The target is lipoprotein LpqH from Mycobacteriaceae.

Target sequence: MLTAKGPVQCTDDASGIRTIKVGPDSEYTAEVTSDENFSVVKMDFGVVDGVPMQVRTSGGTVPAQGRKSGNSYSIVGTAQGTDPSTKSVVKKDFKFEATCP

Starting antibody Fv, numbered sequentially along each chain: VH: DVQLQESGPSLVKPSQTLSLTCSVTGDSSRYYDWSWIRKFPGNRLEYMGYVDSRGDPYYNPSLKSRISITRDTSKNQYYLDLNSVTTEDTATYYCANHVGDYWGQGTLVTVSA VL: DIVLTQSPATLSVTPGNSVSLSCRASQSVDLLLHWYQQKSHESPRLLIKYVNLRESGIPSRFRGRGRGTRFRLSINSVETEDFGMYFCQQKDEKTATFGGGTKLEIK

Folding the sequences together gives this model.
């Protein structure tokens, strides 16, 4: 299971999307809506054991489930990547927890 | 796509070690975490443990004193060893990726004198 | 240890009717609750992850809901292929636990 821990940076854009970066190199990224109808837009976990890992949108749905309480976020789901050497799909469960300052 | 197949003995005597192999074929199978699950008579499922992509094992606490899950990445094989078996260890044994979307067919192991 | 209690143990239904299966956790599992189906002589099949995220190929008549300690799997308009065992599962980074199962059978 991929677990996001470490320093948290949060930024908001004009379109109502909050970007949450976690880790000493900000290697784990979540993009979420900032309104009362919280949803996960995108997750990016960087390169994990040589494979770029992310949450992919499929059929207009994001395979992640989360909740927001104040500035605290908890997101779970399954990240996916393609091994660049074999072209095979790789899946890993993840838990992303962050509190925006 | 990934294919899994369990193999090993179908009959084991009490007090012996049950040893099973999960053979995995398919792309990038070395990056997955691999689990062992068993189904008892009466349709109860028990999660036994997994080995992660780094080779670190994680065990069900109820089995921790007698279970070992290991791997040989060069053979793409994952192993279950369960020590000191009793008749209560009679079950169908499955290997699966830890995410849970690929499963073997299962192998019935009977523990009987 | 987390105990998952499923009810009822057996549920008899006429095809076309809808059902709801219950899973209760002994302590909060947040959203880390999954549902499996197992038909006779088959391996378990993952239906739903993280409470309500249907896996690819799972019909929309399967719906999950819940949070914390109380969870349900709904099957709208049960079809004959839906009969079998249903298990809830909690899973974290170290271990996992299955519920005792609900058998869905034809009435």
């Amino acid at each position: 299971m991929l677990t996001a821990k470490g320093p948290v940076q949060c930024t908001d854009d004009a379109s109502g999307i909050r970007t949450i970066k976690v880790g000493p190199d900000s290697e784990y990224t979540a993009e979420v809506t900032s309104d009362e109808n919280f949803s996960v837009v995108k997750m990016d976990f960087g390169v994990v054991d040589g494979v770029p890992m992310q949450v992919r949108t499929s059929g207009g749905t994001v395979p992640a489930q989360g909740r927001k309480s104040g500035n605290s976020y908890s997101i779970v789901g399954t990240a996916q990547g393609t091994d660049p050497s074999t072209k095979s799909v790789v899946k890993k469960d993840f838990k992303f927890e962050a509190t925006c300052p | 796509d990934v294919q899994l197949q369990e193999s090993g003995p179908s009959l084991v005597k009490p007090s012996q070690t049950l040893s099973l192999t999960c053979s995995v074929t398919g792309d990038s199978s070395r990056y997955y975490d691999w689990s062992w699950i068993r189904k008892f008579p009466g349709n109860r499922l028990e999660y036994m443990g997994y080995v992660d992509s780094r080779g670190d094992p994680y065990y069900n606490p109820s089995l921790k004193s007698r279970i070992s899950i290991t791997r040989d990445t060069s053979k793409n094989q994952y192993y279950l060893d369960l020590n000191s078996v009793t008749t209560e260890d009679t079950a169908t044994y499955y290997c699966a990726n830890h995410v849970g979307d690929y499963w073997g067919q299962g192998t019935l192991v009977t523990v009987s004198a | 240890d987390i105990v998952l209690t499923q009810s009822p143990a057996t549920l008899s239904v006429t095809p076309g009717n809808s059902v709801s299966l219950s899973c209760r956790a002994s302590q909060s599992v947040d959203l880390l609750l999954h549902w499996y189906q197992q038909k006779s002589h088959e391996s378990p099949r993952l239906l739903i992850k993280y409470v309500n995220l249907r896996e690819s190929g799972i019909p929309s008549r399967f719906r999950g809901r819940g949070r914390g300690t109380r969870f349900r799997l709904s099957i709208n308009s049960v079809e004959t292929e839906d009969f079998g065992m249903y298990f809830c599962q909690q899973k974290d980074e170290k271990t996992a636990t299955f519920g005792g199962g609900t058998k869905l059978e034809i009435k």

All structures described here, and all gains, losses and ties in binding, are computed rather than measured.

## VH Y31R

VH Y31, in CDR-H1, lies against target V51, D83 and V90 and hydrogen bonds to D83. The mutant containing Y31R is predicted to bind about as tightly as the starting design, which is retained. Arginine covers the same residues, forms a salt bridge with target D83 and bonds to the backbone of target D49, apparently an even trade for the ring.

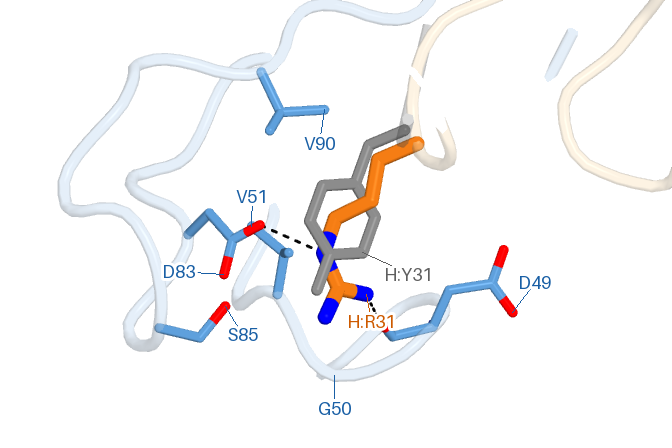
VH Y31R near target D49, V51, D83 and V90, with the old side chain gray, the new one orange and target residues blue. Dashes in these pictures mark polar contacts in a single prediction; the discussion ignores those that don't recur across predictions.

## VL N52Y

VL N52, in CDR-L2, hydrogen bonds to target Q65. Compared with the best design so far, the predicted outcome for N52Y is a loss. Tyrosine rests against target Q65 without the bond, which suggests that a polar partner matters more here than bulk.

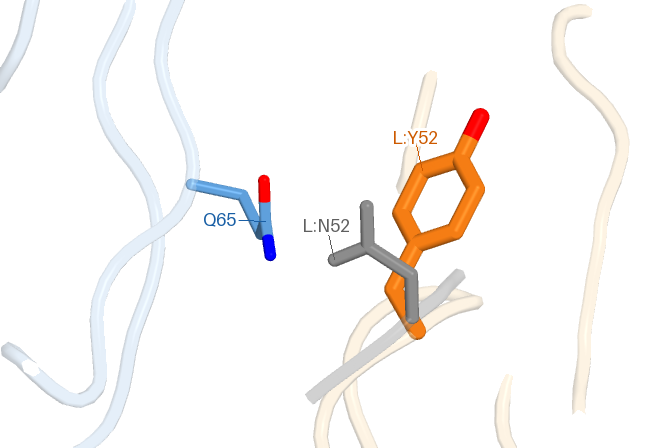
VL N52Y beside target Q65.

## VL L31M

VL L31, in CDR-L1, touches target Q65, G66 and V76. The L31M substitution is neutral for predicted affinity and is not kept. Methionine preserves these contacts and extends to target R67, perhaps too flexibly to add much.

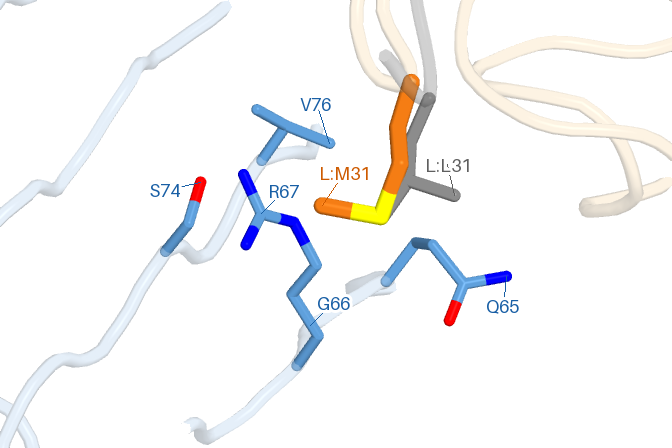
VL L31M with target Q65, G66, R67 and V76.

## VL Y50R

VL Y50, in CDR-L2, covers target V76 and G77 and hydrogen bonds to target D93 and the G77 backbone. The Y50R mutant is predicted to bind more loosely. Arginine bonds to target Q65 and T78 instead, while VL L31 loses target G66 and VL L53 loses target P63 and A64. A flat ring probably seats this region better.

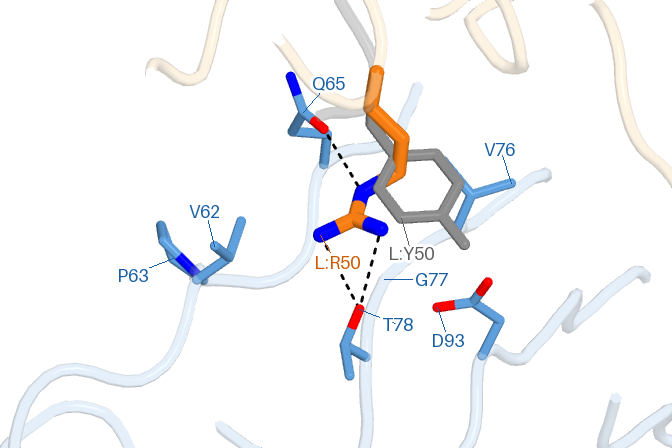
VL Y50R with target Q65, V76, G77, T78 and D93.

## VH D33V

VH D33, in CDR-H1, forms a salt bridge with target K92. The computed outcome for D33V is a large loss against the best design so far. Valine finds no stable contact, and the links from VH S53 to target K92 and from VL K91 to target D93 also disappear. Depriving the target lysine of its polar partners is the likely cost.

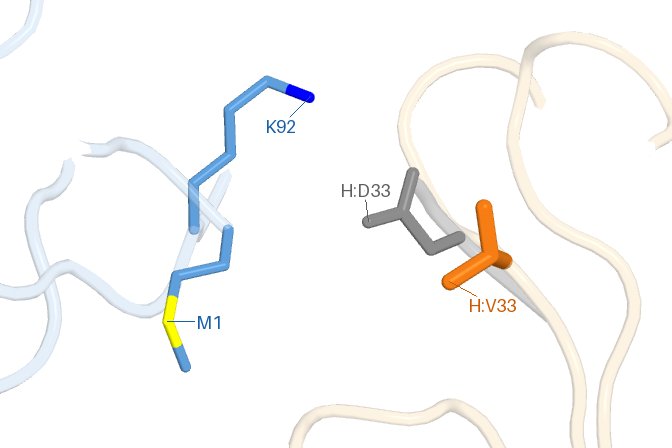
VH D33V near target M1 and K92.

## VH H98E

VH H98, in CDR-H3, only grazes target D93. The H98E substitution enhances predicted affinity, and this mutant becomes the best design so far. Glutamate lies along target K92 and forms a salt bridge with it, which seems to outweigh the nearby negative charge of target D93. The hydrogen bond from VH Y32 moves along the target backbone from V89 to K91, while those from VH S53 to target K92 and VL K49 to target T78 are lost.

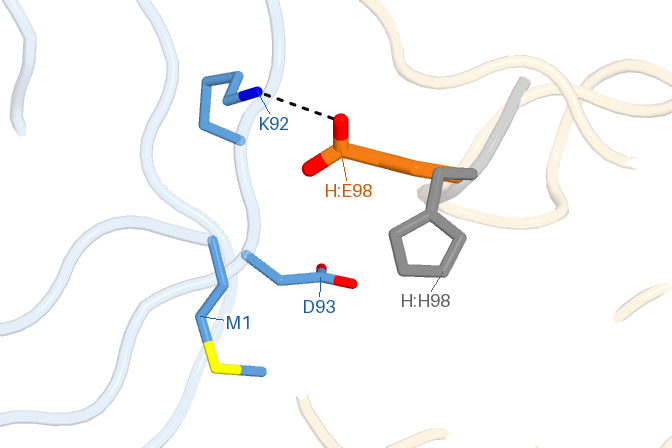
VH H98E near target K92 and D93.

## VH E98R

E98R reverses the charge of the new VH glutamate, the partner of target K92. This mutant is predicted to bind more loosely, so glutamate stays. Arginine makes no lasting contact, and VL K49 loses its salt bridge with target D93. A positive side chain probably fits poorly beside the target lysine.

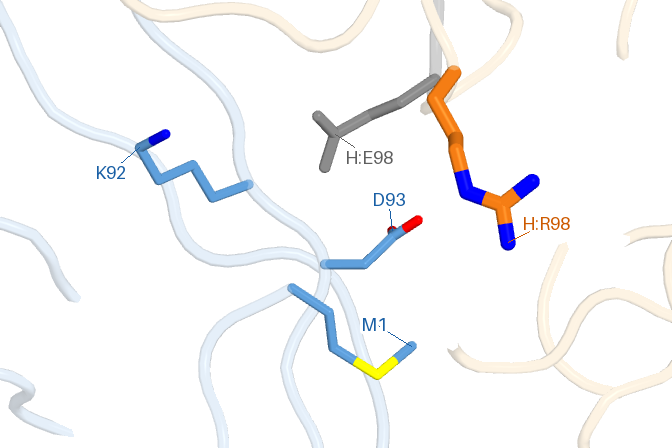
VH E98R near target K92 and D93.

## VL L31H

In the best design so far, VL L31 touches target Q65 and G66. The predicted outcome for L31H is a wash, and leucine stays. Histidine touches only target Q65, which also gains a bond to the VL Y50 backbone. Taken with the methionine result, this suggests a fairly tolerant position.

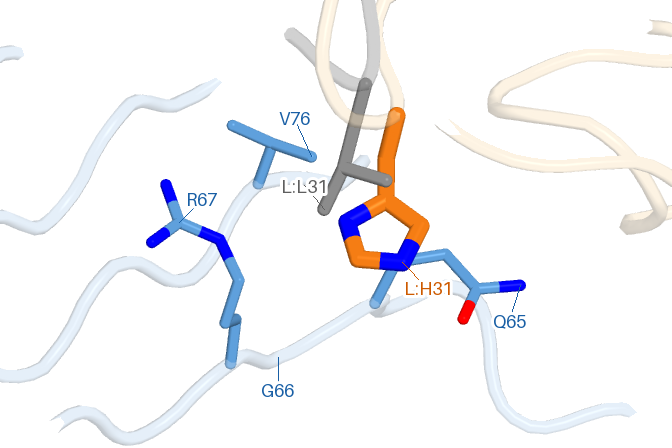
VL L31H with target Q65 and G66.

## VH Y32T

VH Y32, in CDR-H1, leans on target K91 and hydrogen bonds to its backbone. The Y32T substitution enhances predicted affinity and is carried forward. Threonine merely brushes target V89 and V90, but VH S29 now touches and bonds to target D83, and the VH S28 backbone replaces VH D27 in bonding to target S88. The smaller residue may let the loop settle more favorably, even though VH E98 loses its salt bridge with target K92.

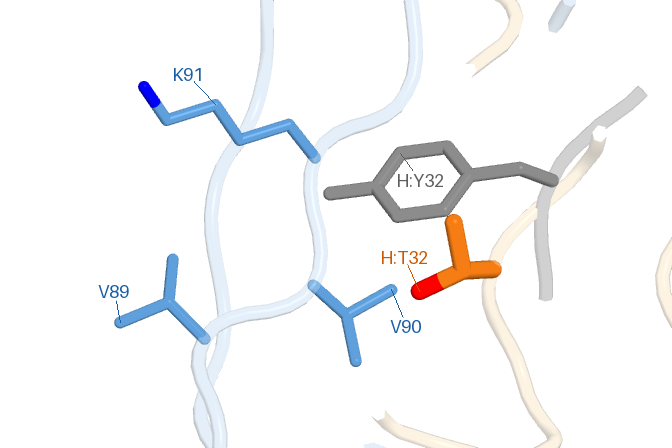
VH Y32T with target V89, V90 and K91.

## VH T32I

VH T32 has only glancing contact with target V89 and V90. The mutant containing T32I is predicted to bind with much the same tightness, so threonine is retained. Isoleucine just skims target V89, implying that the threonine hydroxyl contributes little.

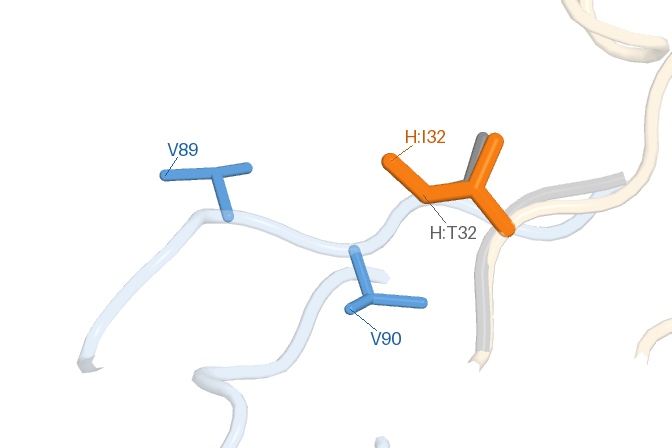
VH T32I beside target V89 and V90.

## VL D92R

VL D92, in CDR-L3, scarcely reaches target M1. Against the best design so far, D92R is a predicted loss. Arginine has no consistent target partner and nothing else shifts, so the contacts do not explain the result.

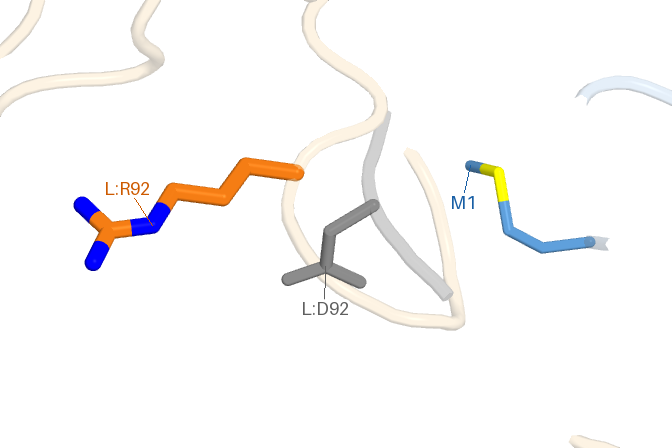
VL D92R near target M1.

## VH Y31I

VH Y31 now nestles among target D49, V51, D83 and V90, and its backbone bonds to target K92. The Y31I substitution sharply reduces predicted affinity. Isoleucine holds none of these contacts, and VH S29 lets go of target D83. Since arginine is tolerated in the starting design, the position seems to need a reach that isoleucine lacks.

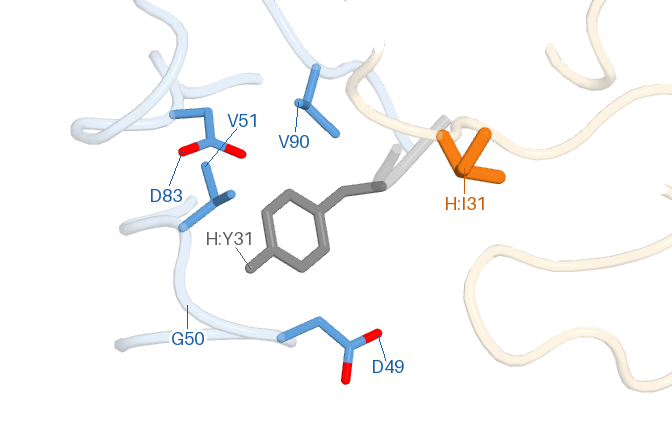
VH Y31I with target D49, V51, D83 and V90.

## VH D33G, E98D and V99Y with VL L53M

This mutant combines VH D33G, E98D and V99Y with VL L53M. Beforehand, VH D33 pairs with target K92, VH E98 sits near target D93, VH V99 in CDR-H3 touches target K91 and K92, and VL L53 in CDR-L2 touches target P63 and A64. The mutant is predicted to bind more loosely and is dropped.

Glycine loses the salt bridge, and VH D98 remains near the like-charged target D93. VH Y99 meets target T78 and K91, and VL M53 adds target Q65. The missing bridge is a plausible cause, given VH D33V, but no substitution is tested alone.

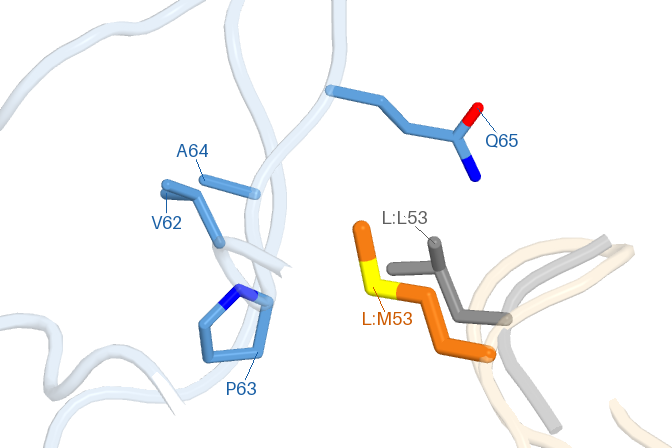
VL L53M with target P63, A64 and Q65.

## VL K49Q

VL K49, a framework residue, hydrogen bonds to target T78 and forms a salt bridge with target D93. The modelled outcome for K49Q is a loss relative to the best design so far. Glutamine keeps the hydrogen bond but not the bridge, which points to the charge as the useful feature.

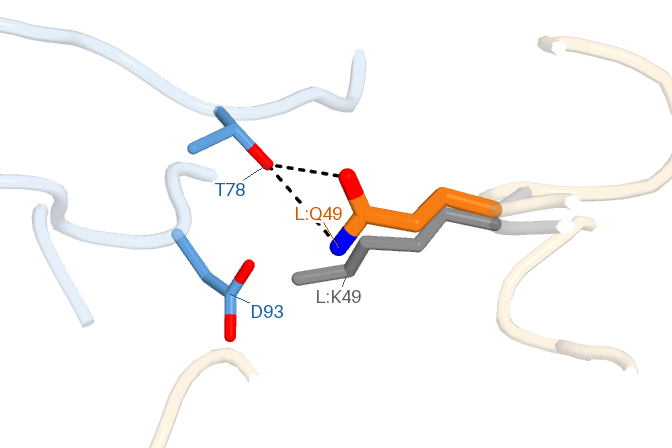
VL K49Q near target T78 and D93.

## VH T32I and D101E with VL Y50F and K94D

Here VH T32I and D101E join VL Y50F and K94D. VH T32 brushes target V89 and V90, and VH D101 in CDR-H3 pairs with target K91. VL Y50 covers target V76, G77 and D93, bonding to D93 and the G77 backbone, while VL K94 in CDR-L3 has no stable contact. Together the substitutions enhance predicted affinity, and all are carried forward.

VH E101 keeps the salt bridge and also lies against target K91. VL F50 retains the ring contacts, gives up the hydroxyl's bonds and gains a bond from its backbone to target Q65. VH I32 and VL D94 make little or no contact. The links from VL K49 to target T78 and VL K91 to target D93 are lost. Closer packing at target K91 may help, but the gain cannot be assigned to any one substitution.

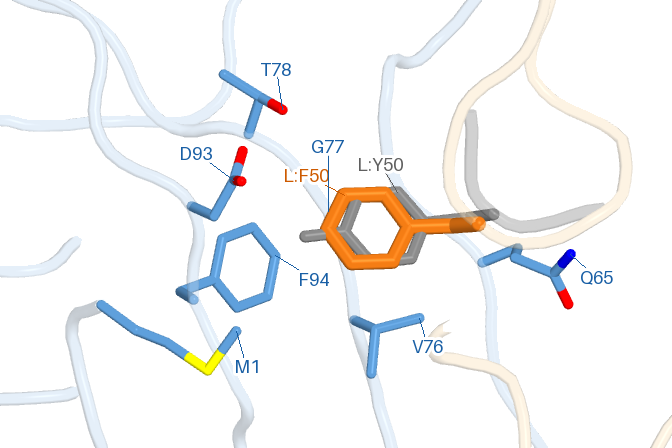
VL Y50F with target Q65, V76, G77 and D93.

## VH Y50L and V99L with VL L31S and D92I

This mutant carries VH Y50L and V99L with VL L31S and D92I. VH Y50 in CDR-H2 has no regular target partner, VH V99 touches target K91 and K92, VL L31 touches target Q65 and V76, and VL D92 grazes target M1. The predicted outcome is a large loss against the best design so far. The Fv cannot be placed reliably on the target, so there are no contacts from which to infer a cause.

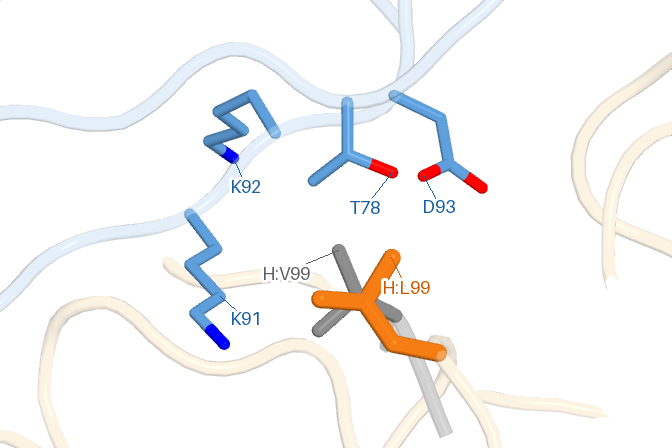
VH V99L with target T78, K91, K92 and D93.

## VL F50I

VL F50 lies across target V76, G77 and D93, with its backbone bonded to target Q65. The F50I substitution reduces predicted affinity. Isoleucine keeps most of these contacts but misses target D93, and VL L31 loses target V76. Although some polar links return elsewhere, this surface again appears to prefer an aromatic ring.

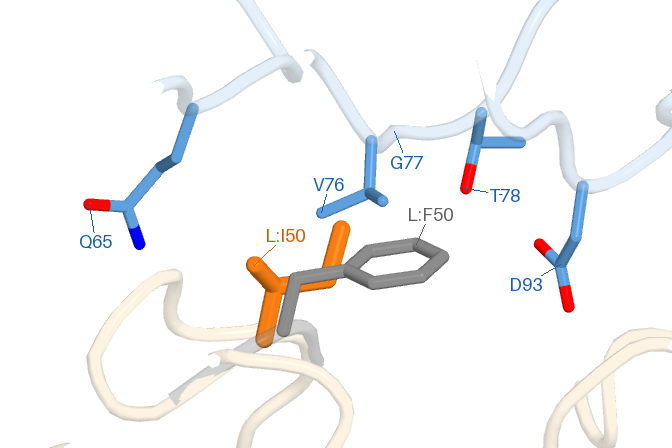
VL F50I with target Q65, V76, G77 and D93.

## VH I32Y

I32Y restores the original tyrosine where VH I32 lightly touches target V89 and V90. The mutant is predicted to bind more loosely, so isoleucine stays. Tyrosine regains its bond to the target K91 backbone, and VH E98 again pairs with target K92. However, VH S29 loses target D83, and VH R54 loses a salt bridge with target D49. This mirrors Y32T and suggests that the ring keeps the loop from a better fit.

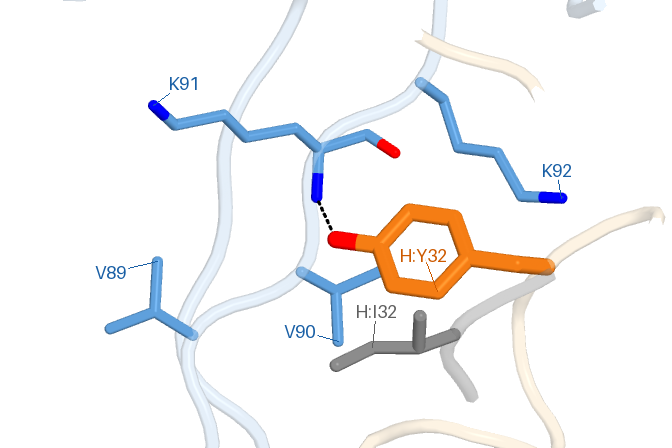
VH I32Y with target V89, V90, K91 and K92.

## What the predictions favor

The best design overall carries VH Y32I, H98E and D101E with VL Y50F and K94D. It is predicted to bind far better than the starting design, and its interface is modelled with confidence.

Final sequence: VH: DVQLQESGPSLVKPSQTLSLTCSVTGDSSRYIDWSWIRKFPGNRLEYMGYVDSRGDPYYNPSLKSRISITRDTSKNQYYLDLNSVTTEDTATYYCANEVGEYWGQGTLVTVSA VL: DIVLTQSPATLSVTPGNSVSLSCRASQSVDLLLHWYQQKSHESPRLLIKFVNLRESGIPSRFRGRGRGTRFRLSINSVETEDFGMYFCQQKDEDTATFGGGTKLEIK

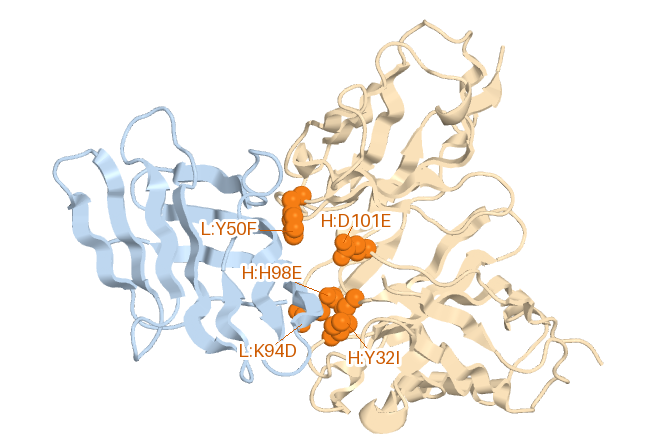
The final complex, with the target pale blue, the binder pale orange and side chains that differ from the start as orange spheres.

The predictions favor complementary charges along target K91, K92 and D93: acidic residues at VH 101 and VH 33 for the lysines, and a lysine at VL 49 for the aspartate. Glutamate also outperforms histidine and arginine at VH 98, although its salt bridge is absent from the final model.

They also favor a long side chain at VH 31, such as tyrosine or arginine, to reach target V51, D83 and V90, and an aromatic ring at VL 50 over target V76 and G77. A small hydrogen-bonding residue at VL 52 suits target Q65. At VH 32, threonine or isoleucine is preferred, apparently because either lets VH S29 meet target D83.

The changes to avoid, on these predictions, are removing the charge at VH 33 or VL 49, shortening VH 31 to isoleucine, losing the ring at VL 50, placing tyrosine at VH 32 or VL 52, and placing arginine at VH 98 or VL 92.